Recognition of a YbaK domain protein by a helical minibinder

A surface that mixes small nonpolar side chains with charged groups and exposed backbone poses a problem of balance: a binder has to cover the hydrocarbon while compensating any polar group that it deprives of water. The site studied here, on a YbaK/aminoacyl-tRNA synthetase-associated domain-containing protein, was such a surface.

The target sequence was: MIGTLKLEPAISRLDLLGAPVAAALEVWPAEAPIDGDQILVAPIDAGLADTAAFCDAYGVSLAESANCVIVAGRRGEVTRYAACVVLATTRADVNGVVRKLLDARKASFAPMDDAVQLTGMEYGGITPIGLPKSWPVLVDSRVVAMPHVIIGSGVRHSKIAIAGPALGALPGAEVIEGLAREA

The starting design, a three-helix minibinder of 63 residues, was: MSEEEIEKKLAKLLAEIVKFLYKNGKTFDDLSERERRAFLKAVKEAFKSKRVFRLWLEAYEEL

A model of the two together, with the target as the first chain:
């Protein structure tokens, strides 16, 4: 039990998930290090989806929440994207390891409209599950050291709960020491 | 030691580190550099095996 969240296996409540998240769970690879039923979801008030409001209303610690932020890296006419999963108490070091991993001259957080359009997810609900396959998913080592974290679900009206190490084991994920700095 | 015993010990080690940090209000940053390297090495080994990883997640139930 985490705060007042009413958690259920996400695979049994696909109706609570953003479309790309639900699609990813429907075809969850059998060879993945974690089983798809280890991903949990709870409904929330969509007006309380922003991390601080969510934590206050549902009795979840800010340190138990992880944000998924999209970084756009540019080199010439090419833009590449990565997802960074970091604890809500920290901020991704966009101009450090992320820029270099993207082979970019400049990197910044993706604009909200681009993040929504490219992911098919609602702003405030962006999550590392169900992202475009070409996007690296970078997970800060601090996240992996949490027994559980709360992340987005692809929509504002629900949240996913998952063990921290399971985020590091998502298909295509890479664990990065020093991805984030304390905010 | 059998492969199964090694896998179980790895899973237990990872769970104990996380349990220690969580129960003491600490984070990954509170580990020494040597401890951080050891933890991340163990995590990479766990990602090689669905069995070790599953045992790791199950060990949290003993927290």
């Amino acid at each position: 039990m985490i705060g007042t969240l009413k958690l259920e296996p996400a695979i049994s409540r696909l109706d609570l998930l953003g479309a790309p998240v639900a699609a990813a769970l429907e075809v969850w690879p059998a060879e993945a290090p974690i089983d798809g039923d280890q991903i949990l979801v709870a409904p929330i008030d969509a007006g309380l989806a922003d991390t601080a409001a969510f934590c206050d209303a549902y009795g979840v610690s800010l340190a138990e929440s992880a944000n998924c932020v999209i970084v756009a890296g540019r080199r010439g006419e090419v833009t590449r994207y990565a997802a960074c999963v970091v604890l809500a108490t920290t901020r991704a070091d966009v101009n450090g390891v992320v820029r270099k991993l993207l082979d970019a001259r400049k990197a910044s957080f993706a604009p909200m409209d681009d993040a929504v359009q490219l992911t098919g997810m609602e702003y405030g609900g962006i999550t590392p599950i169900g992202l475009p396959k070409s996007w690296p998913v970078l997970v800060d080592s601090r996240v992996v050291a949490m027994p559980h974290v709360i992340i987005g679900s692809g929509v504002r009206h629900s949240k996913i709960a998952i063990a921290g190490p399971a985020l590091g084991a998502l298909p295509g994920a890479e664990v990065i020491e020093g991805l984030a700095r304390e905010a | 030691m059998s492969e199964e015993e090694i896998e179980k010990k790895l899973a237990k080690l990872l769970a104990e580190i996380v349990k220690f940090l969580y129960k003491n209000g600490k984070t990954f940053d509170d580990l020494s550099e040597r401890e951080r390297r050891a933890f991340l090495k163990a995590v990479k080994e766990a990602f090689k095996s669905k069995r070790v990883f599953r045992l790791w997640l199950e060990a949290y139930e003993e927290l």

Both the structures and the changes in binding came from computer prediction, not from experiment. Each mutant was made from the current lead, meaning the best design up to that point, and was compared with it.

Tyr22→Gly in binder helix 1, combined with Val43→Leu in helix 2, was expected to hurt binding. Tyr22 had formed a hydrogen bond to target Glu64 and rested on target Met146 and Pro147, while Val43 had met target Val144. The mutant could not be placed reliably, so its contacts were unknown. Glycine removes a side chain and tends to weaken a helix, but its effect could not be separated from that of the leucine.

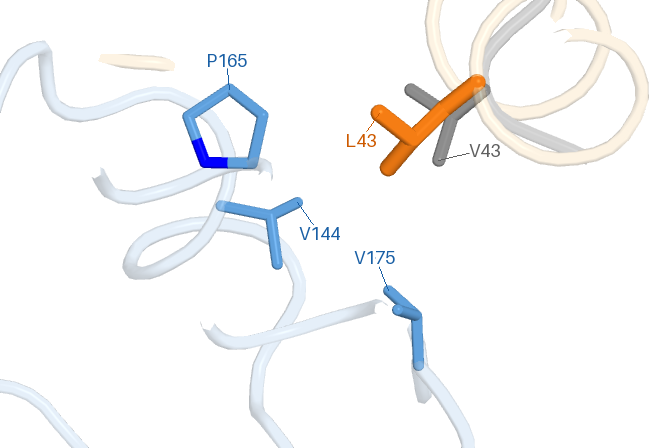
Val43→Leu is shown with the old side chain in gray, the new one in orange, and target Val144, Pro165 and Val175 in blue. Only one of the repeated predictions is pictured each time, with dashes for its possible hydrogen bonds; the text follows the consensus of the predictions, so the two can differ.

Val18→Phe in helix 1 and Phe53→Tyr in helix 3 were together expected to help, and this mutant became the current lead. Phe18 kept the valine's contacts with target Ala145 and Pro147 and extended to Met146 and Pro165. Tyr53 stayed on target Ile34 and Ala166 but exchanged Pro33, Pro165 and Ala169 for Gln38 and Ala163. Wider nonpolar coverage from position 18 may have contributed, as may a more polar ring beside the glutamine.

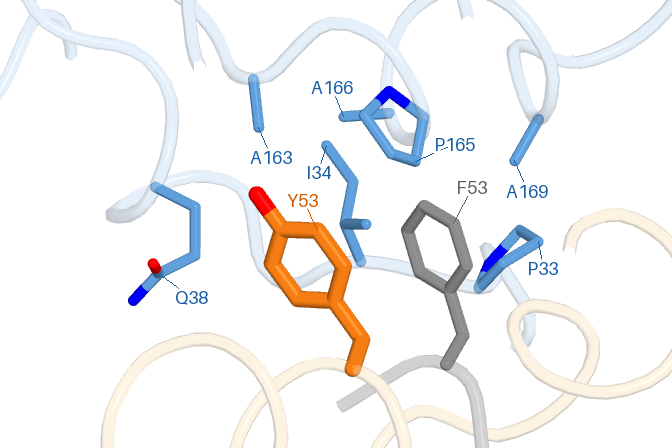
Phe53→Tyr is shown among target Pro33, Ile34, Gln38, Ala163 and Ala166.

The pairing of Phe28→Asp, in the loop after helix 1, with Lys50→Leu in helix 3 was expected to hurt greatly, and gave no dependable complex. Phe28 had covered target Ser141, Arg142 and Ala145. Lys50 had lain along a target loop, with a hydrogen bond to the Ala30 backbone and a salt bridge to Asp35. Aspartate lacks the ring's surface and leucine lacks the lysine's charged tip, so either loss could have been responsible.

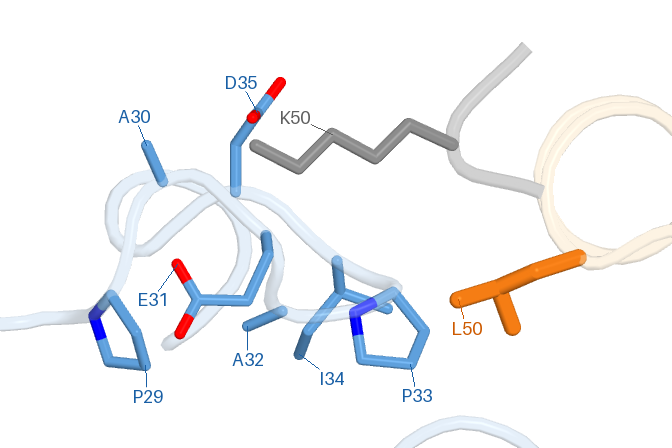
Lys50→Leu is overlaid on the earlier pose, beside target residues Pro29 to Asp35.

For Tyr22→Glu with Phe47→Lys in helix 2, the expected effect was to hurt binding. Tyr22 had bonded to the backbone of target Ala145 and covered the stretch through Pro147, whereas Glu22 found no lasting partner. Position 47 left target Pro165 for Ala169 and gained a hydrogen bond to the Ala173 backbone. In this background the gains apparently did not repay the losses, although neither substitution could be judged alone.

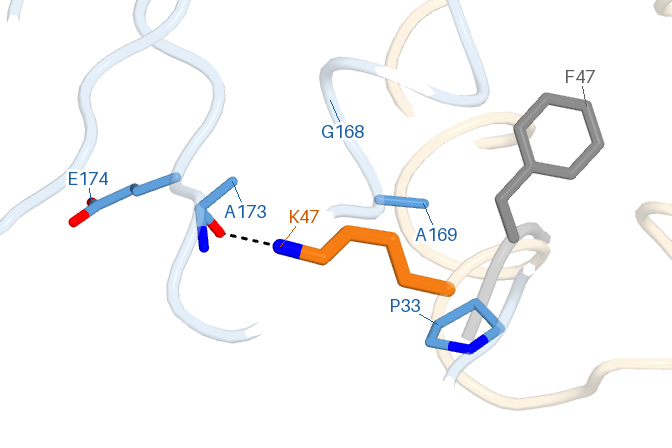
Phe47→Lys is shown near target Gly168, Ala169 and Ala173, with the old binder overlaid on the new pose.

Phe39→Tyr, which added only a hydroxyl to helix 2, was expected to hurt. Both rings lay against target Ala145. Elsewhere, binder Tyr60 reached target His148 and binder Tyr22 lost target Pro147. The hydroxyl gained no hydrogen bond to the target and may have been costly to bury, but the contacts offered no firm explanation.

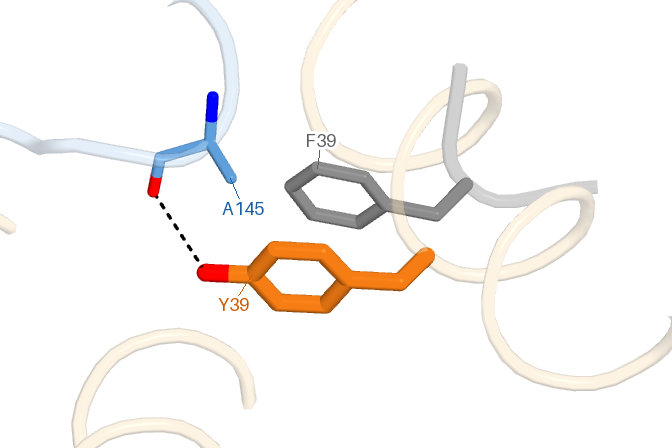
Phe39→Tyr is shown beside target Ala145.

The substitution Phe47→Pro was expected to hurt the interaction. The proline met target Ala169 where the phenylalanine had met Pro165, and binder Phe18 shifted from target Met146 and Pro147 toward Val144. Because proline cannot donate a helical backbone hydrogen bond, it may have distorted helix 2 and changed how the whole binder sat.

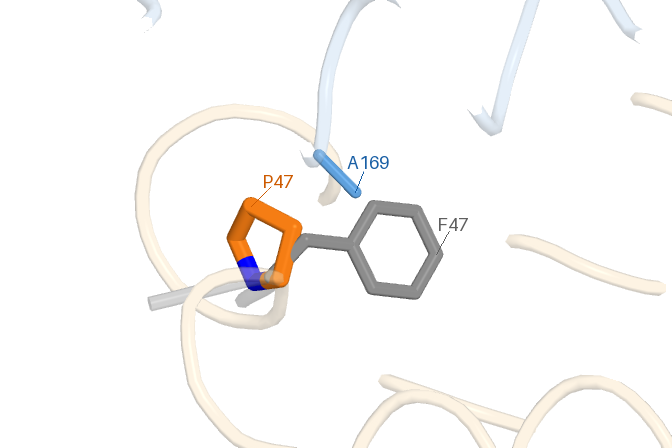
Phe47→Pro is shown with target Ala169, the old binder being superimposed on the new pose.

Phe18→Ile was expected to help, and it was carried forward. Isoleucine retained target Ala145, Pro147 and Pro165 while giving up Met146. Binder Phe39 and Val43 settled onto target Val144, and binder Tyr22 reached target His148. A compact branched side chain probably covered enough of this patch while allowing helix 2 a better fit.

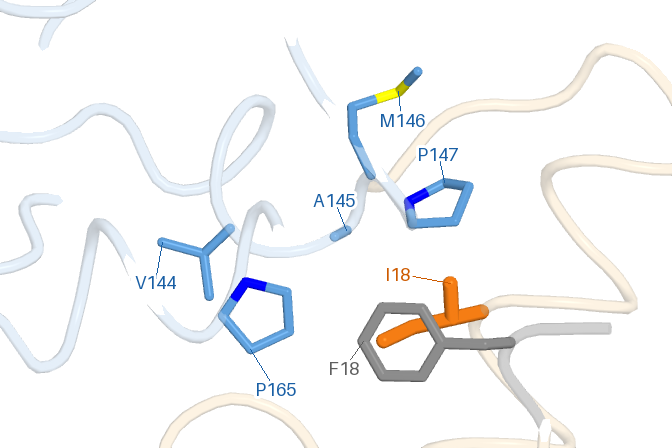
Phe18→Ile is shown against target Val144 to Pro147 and Pro165.

In helix 2, Leu40→Lys was expected to hurt binding. Leucine had rested against target Glu177, and lysine kept that contact and added a salt bridge, so the contacts did not account for the result. One possibility is that the ion pair gained too little to offset the water lost by its charges.

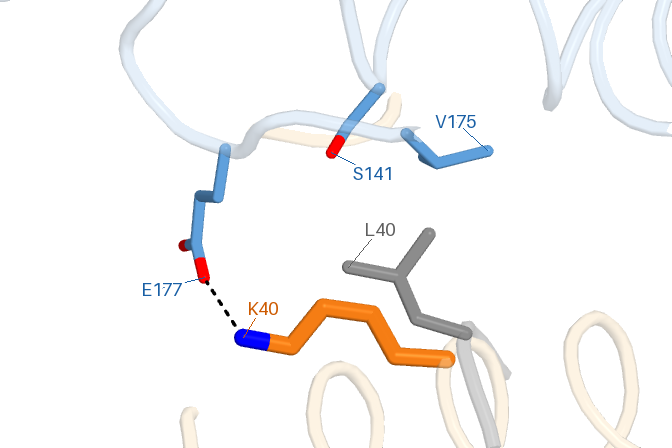
Leu40→Lys is shown with target Ser141, Val175 and Glu177.

Made together, Leu40→Tyr and Lys50→Leu were expected to hurt severely, leaving the binder's position uncertain. Leucine could not reproduce the bonds from Lys50 to target Ala30 and Asp35, and tyrosine put a bulkier group where Leu40 had met target Glu177. Lys50→Leu had now appeared in two very poor mutants, which cast suspicion on it without isolating it.

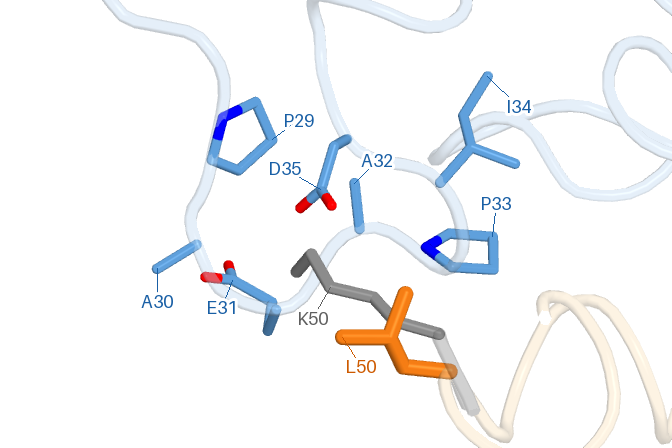
Lys50→Leu is superimposed on the earlier pose near target Ala30, Pro33, Ile34 and Asp35.

Leu21→Phe in helix 1 was expected to hurt by a wide margin. The leucine had only grazed target Ala145, and the phenylalanine made no persistent contact. Its binder neighbor Tyr22, however, lost both the hydrogen bond to target Glu64 and the contact with His148. The damage was plausibly indirect, with the larger ring disturbing the placement of helix 1.

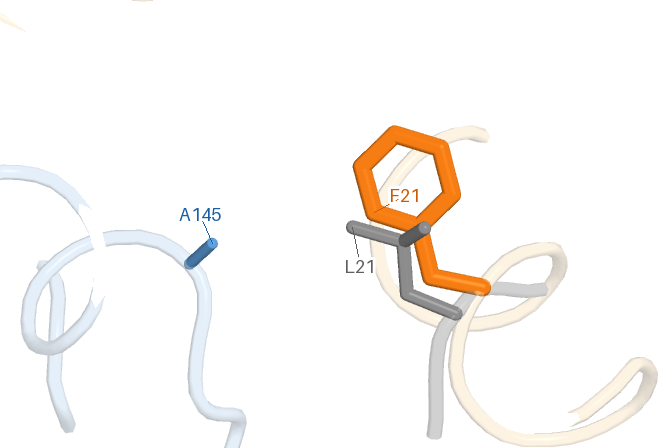
Leu21→Phe is shown near target Ala145.

Two substitutions in helix 3, Lys50→Phe and Tyr60→Leu, were jointly expected to hurt greatly, and no trustworthy arrangement emerged. The mutant lacked both the amine that had engaged target Ala30 and Asp35 and the ring that had rested on target Pro147. This was consistent with a need for a polar tip at position 50, though again a second change clouded the inference.

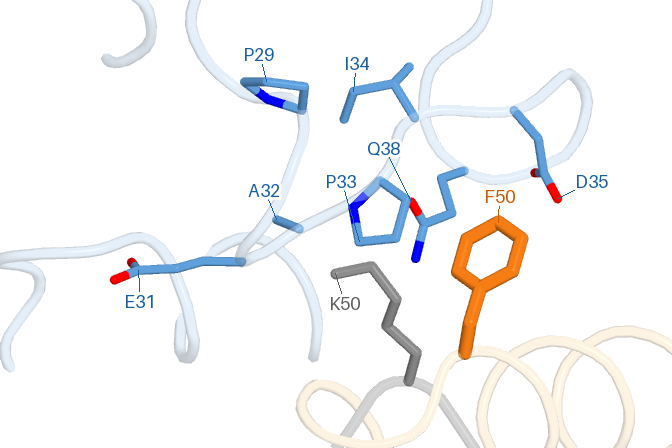
Lys50→Phe is shown with target Ala32, Pro33, Ile34, Asp35 and Gln38.

On its own, Arg36→Trp in helix 2 was expected to hurt badly. The arginine had merely brushed target Glu177 in the current lead, yet the mutant had no well-defined binding mode. So slight a contact explained little. Loss of positive charge near the glutamate and crowding by the indole were both possible causes.

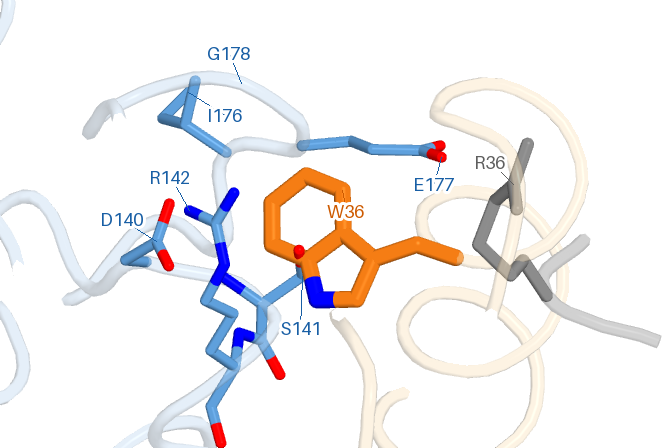
Arg36→Trp is overlaid on the earlier pose beside target Asp140, Ser141, Arg142 and Glu177.

Phe47→Lys, this time made alone, was expected to help and gave the new current lead. The phenylalanine had touched target Pro165 and Ala169. Lysine kept Ala169 and formed hydrogen bonds to the target backbone at Gly168 and Ala173, suggesting that its flexible chain brought an amine to carbonyls that a ring could not satisfy. Binder Tyr53 gained target Pro33 and Ala169, while binder Lys50 lost its salt bridge to target Asp35. The earlier Lys47 mutant had also carried Glu22 and Phe18, so context probably mattered.

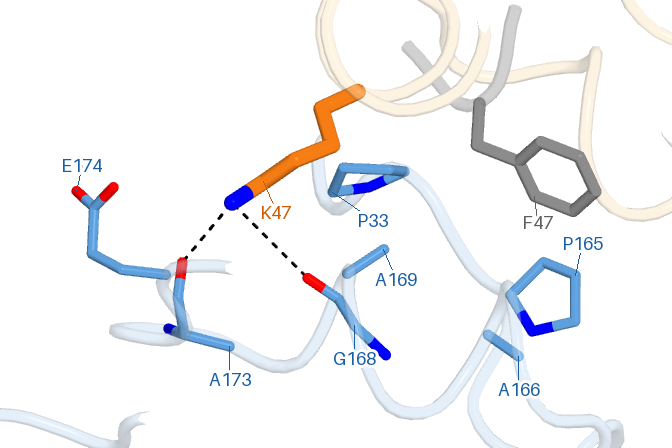
Phe47→Lys is shown among target Pro165, Gly168, Ala169 and Ala173.

The combination of Leu40→Asn, Tyr53→Asn and Arg54→Tyr was expected to hurt severely, and the binder could not be positioned with confidence. Leu40 had contacted target Glu177, Tyr53 had spanned the target segments around Ile34 and Ala166, and Arg54 in helix 3 had paired with target Asp35 and Asp37. Packing surface and complementary charge were removed at once, and their shares in the result were unknown.

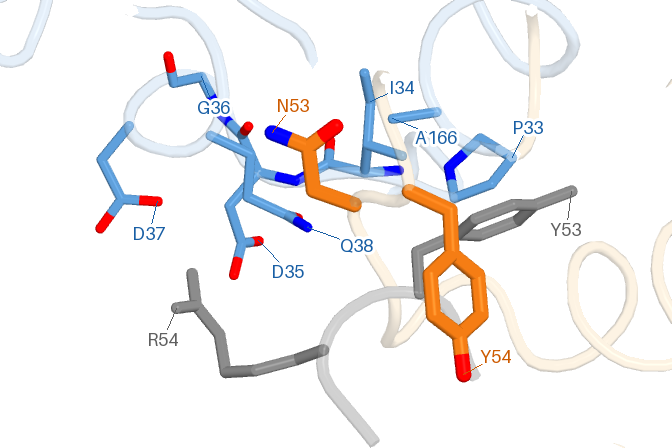
Tyr53→Asn and Arg54→Tyr are overlaid on the earlier pose with target Pro33 to Gln38 and Ala166.

Tyr22→Met with Phe28→Trp was expected to make little difference, and the current lead was retained. Methionine kept target Pro147 but lost the hydrogen bond to Glu64. Tryptophan preserved the packing on target Ser141, Arg142, Ala145 and Glu177 and added a hydrogen bond to Ser141. The substitutions may each have been neutral, or their effects may have canceled.

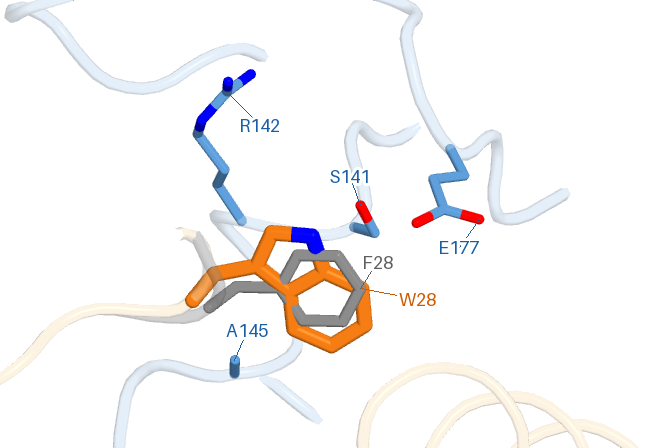
Phe28→Trp is shown with target Ser141, Arg142, Ala145 and Glu177.

When Leu21→Lys was joined to Phe39→Tyr, the pair was expected to hurt greatly, and no reliable complex was obtained. Leu21 had been at the fringe of target Ala145, and Phe39 had covered target Val144 and Ala145. Both substitutions added polarity near a nonpolar patch. The tyrosine had already been unfavorable alone, and the lysine may have compounded the problem.

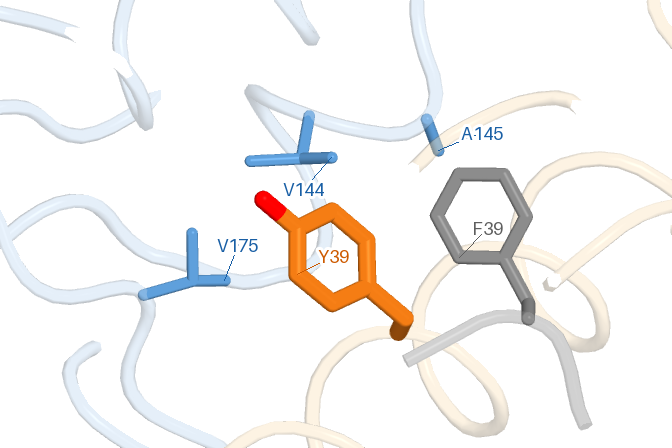
Phe39→Tyr is shown beside target Val144, Ala145 and Val175.

Tyr22→Glu, Ala46→Ile and Trp56→Tyr, one in each helix, were collectively expected to help, and all were kept. Glu22 still touched target Pro147 but lacked the hydrogen bond to Glu64. Ile46 reached target Pro165, where alanine had made no steady contact. Tyr56 stayed on that proline while releasing target Pro147 and Ala163. Binder Val43 also gained target Val175, and binder Lys47 traded its hydrogen bond to target Gly168 for packing. Closer enclosure of Pro165 was a reasonable explanation, but no single substitution could be credited.

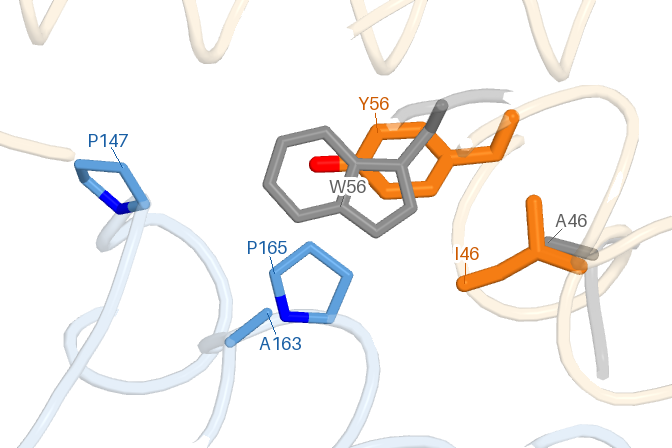
Trp56→Tyr and Ala46→Ile are shown with target Pro147, Ala163 and Pro165.

This mutant was the best design overall. It differed from the start by Val18→Ile, Tyr22→Glu, Ala46→Ile, Phe47→Lys, Phe53→Tyr and Trp56→Tyr, which together were expected to help binding greatly, and its interface was modelled with confidence.

The final sequence was: MSEEEIEKKLAKLLAEIIKFLEKNGKTFDDLSERERRAFLKAVKEIKKSKRVYRLYLEAYEEL

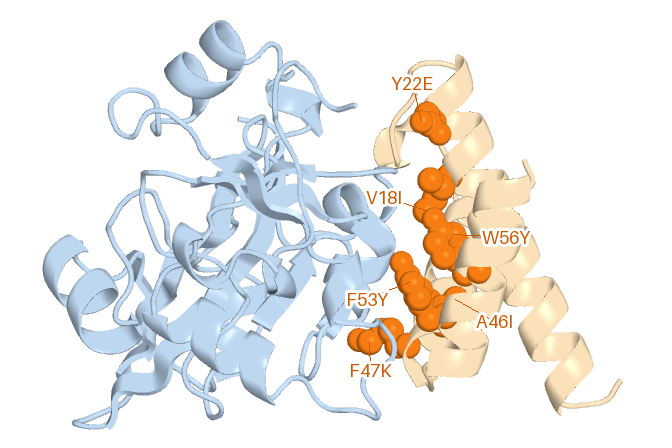
The whole final complex is shown with the target in pale blue, the binder in pale orange, and the side chains that differ from the start as orange spheres.

The predictions favored a binder that covered target Val144, Ala145, Pro147 and Pro165 with nonpolar side chains: branched ones at binder positions 18, 43 and 46, and phenylalanine at 39. Aromatic rings extended this cover, with binder position 28 over target Ser141 and Arg142, position 53 between target Ile34 and Ala166, and position 56 on target Pro165. Around them, the favored design used Lys47 and Lys50 to bond to the target backbone, Lys50 and Arg54 to pair with target Asp35, and Asp29 to pair with target Arg142. Binder position 22 accepted methionine or glutamate in suitable combinations.

The predictions disfavored proline at binder position 47, a hydroxyl on the ring at 39, lysine in place of Leu40, and large rings at 21 or 36, even though those two positions scarcely met the target. Every mutant with a nonpolar replacement for binder Lys50 also fared very poorly, although none tested that change alone.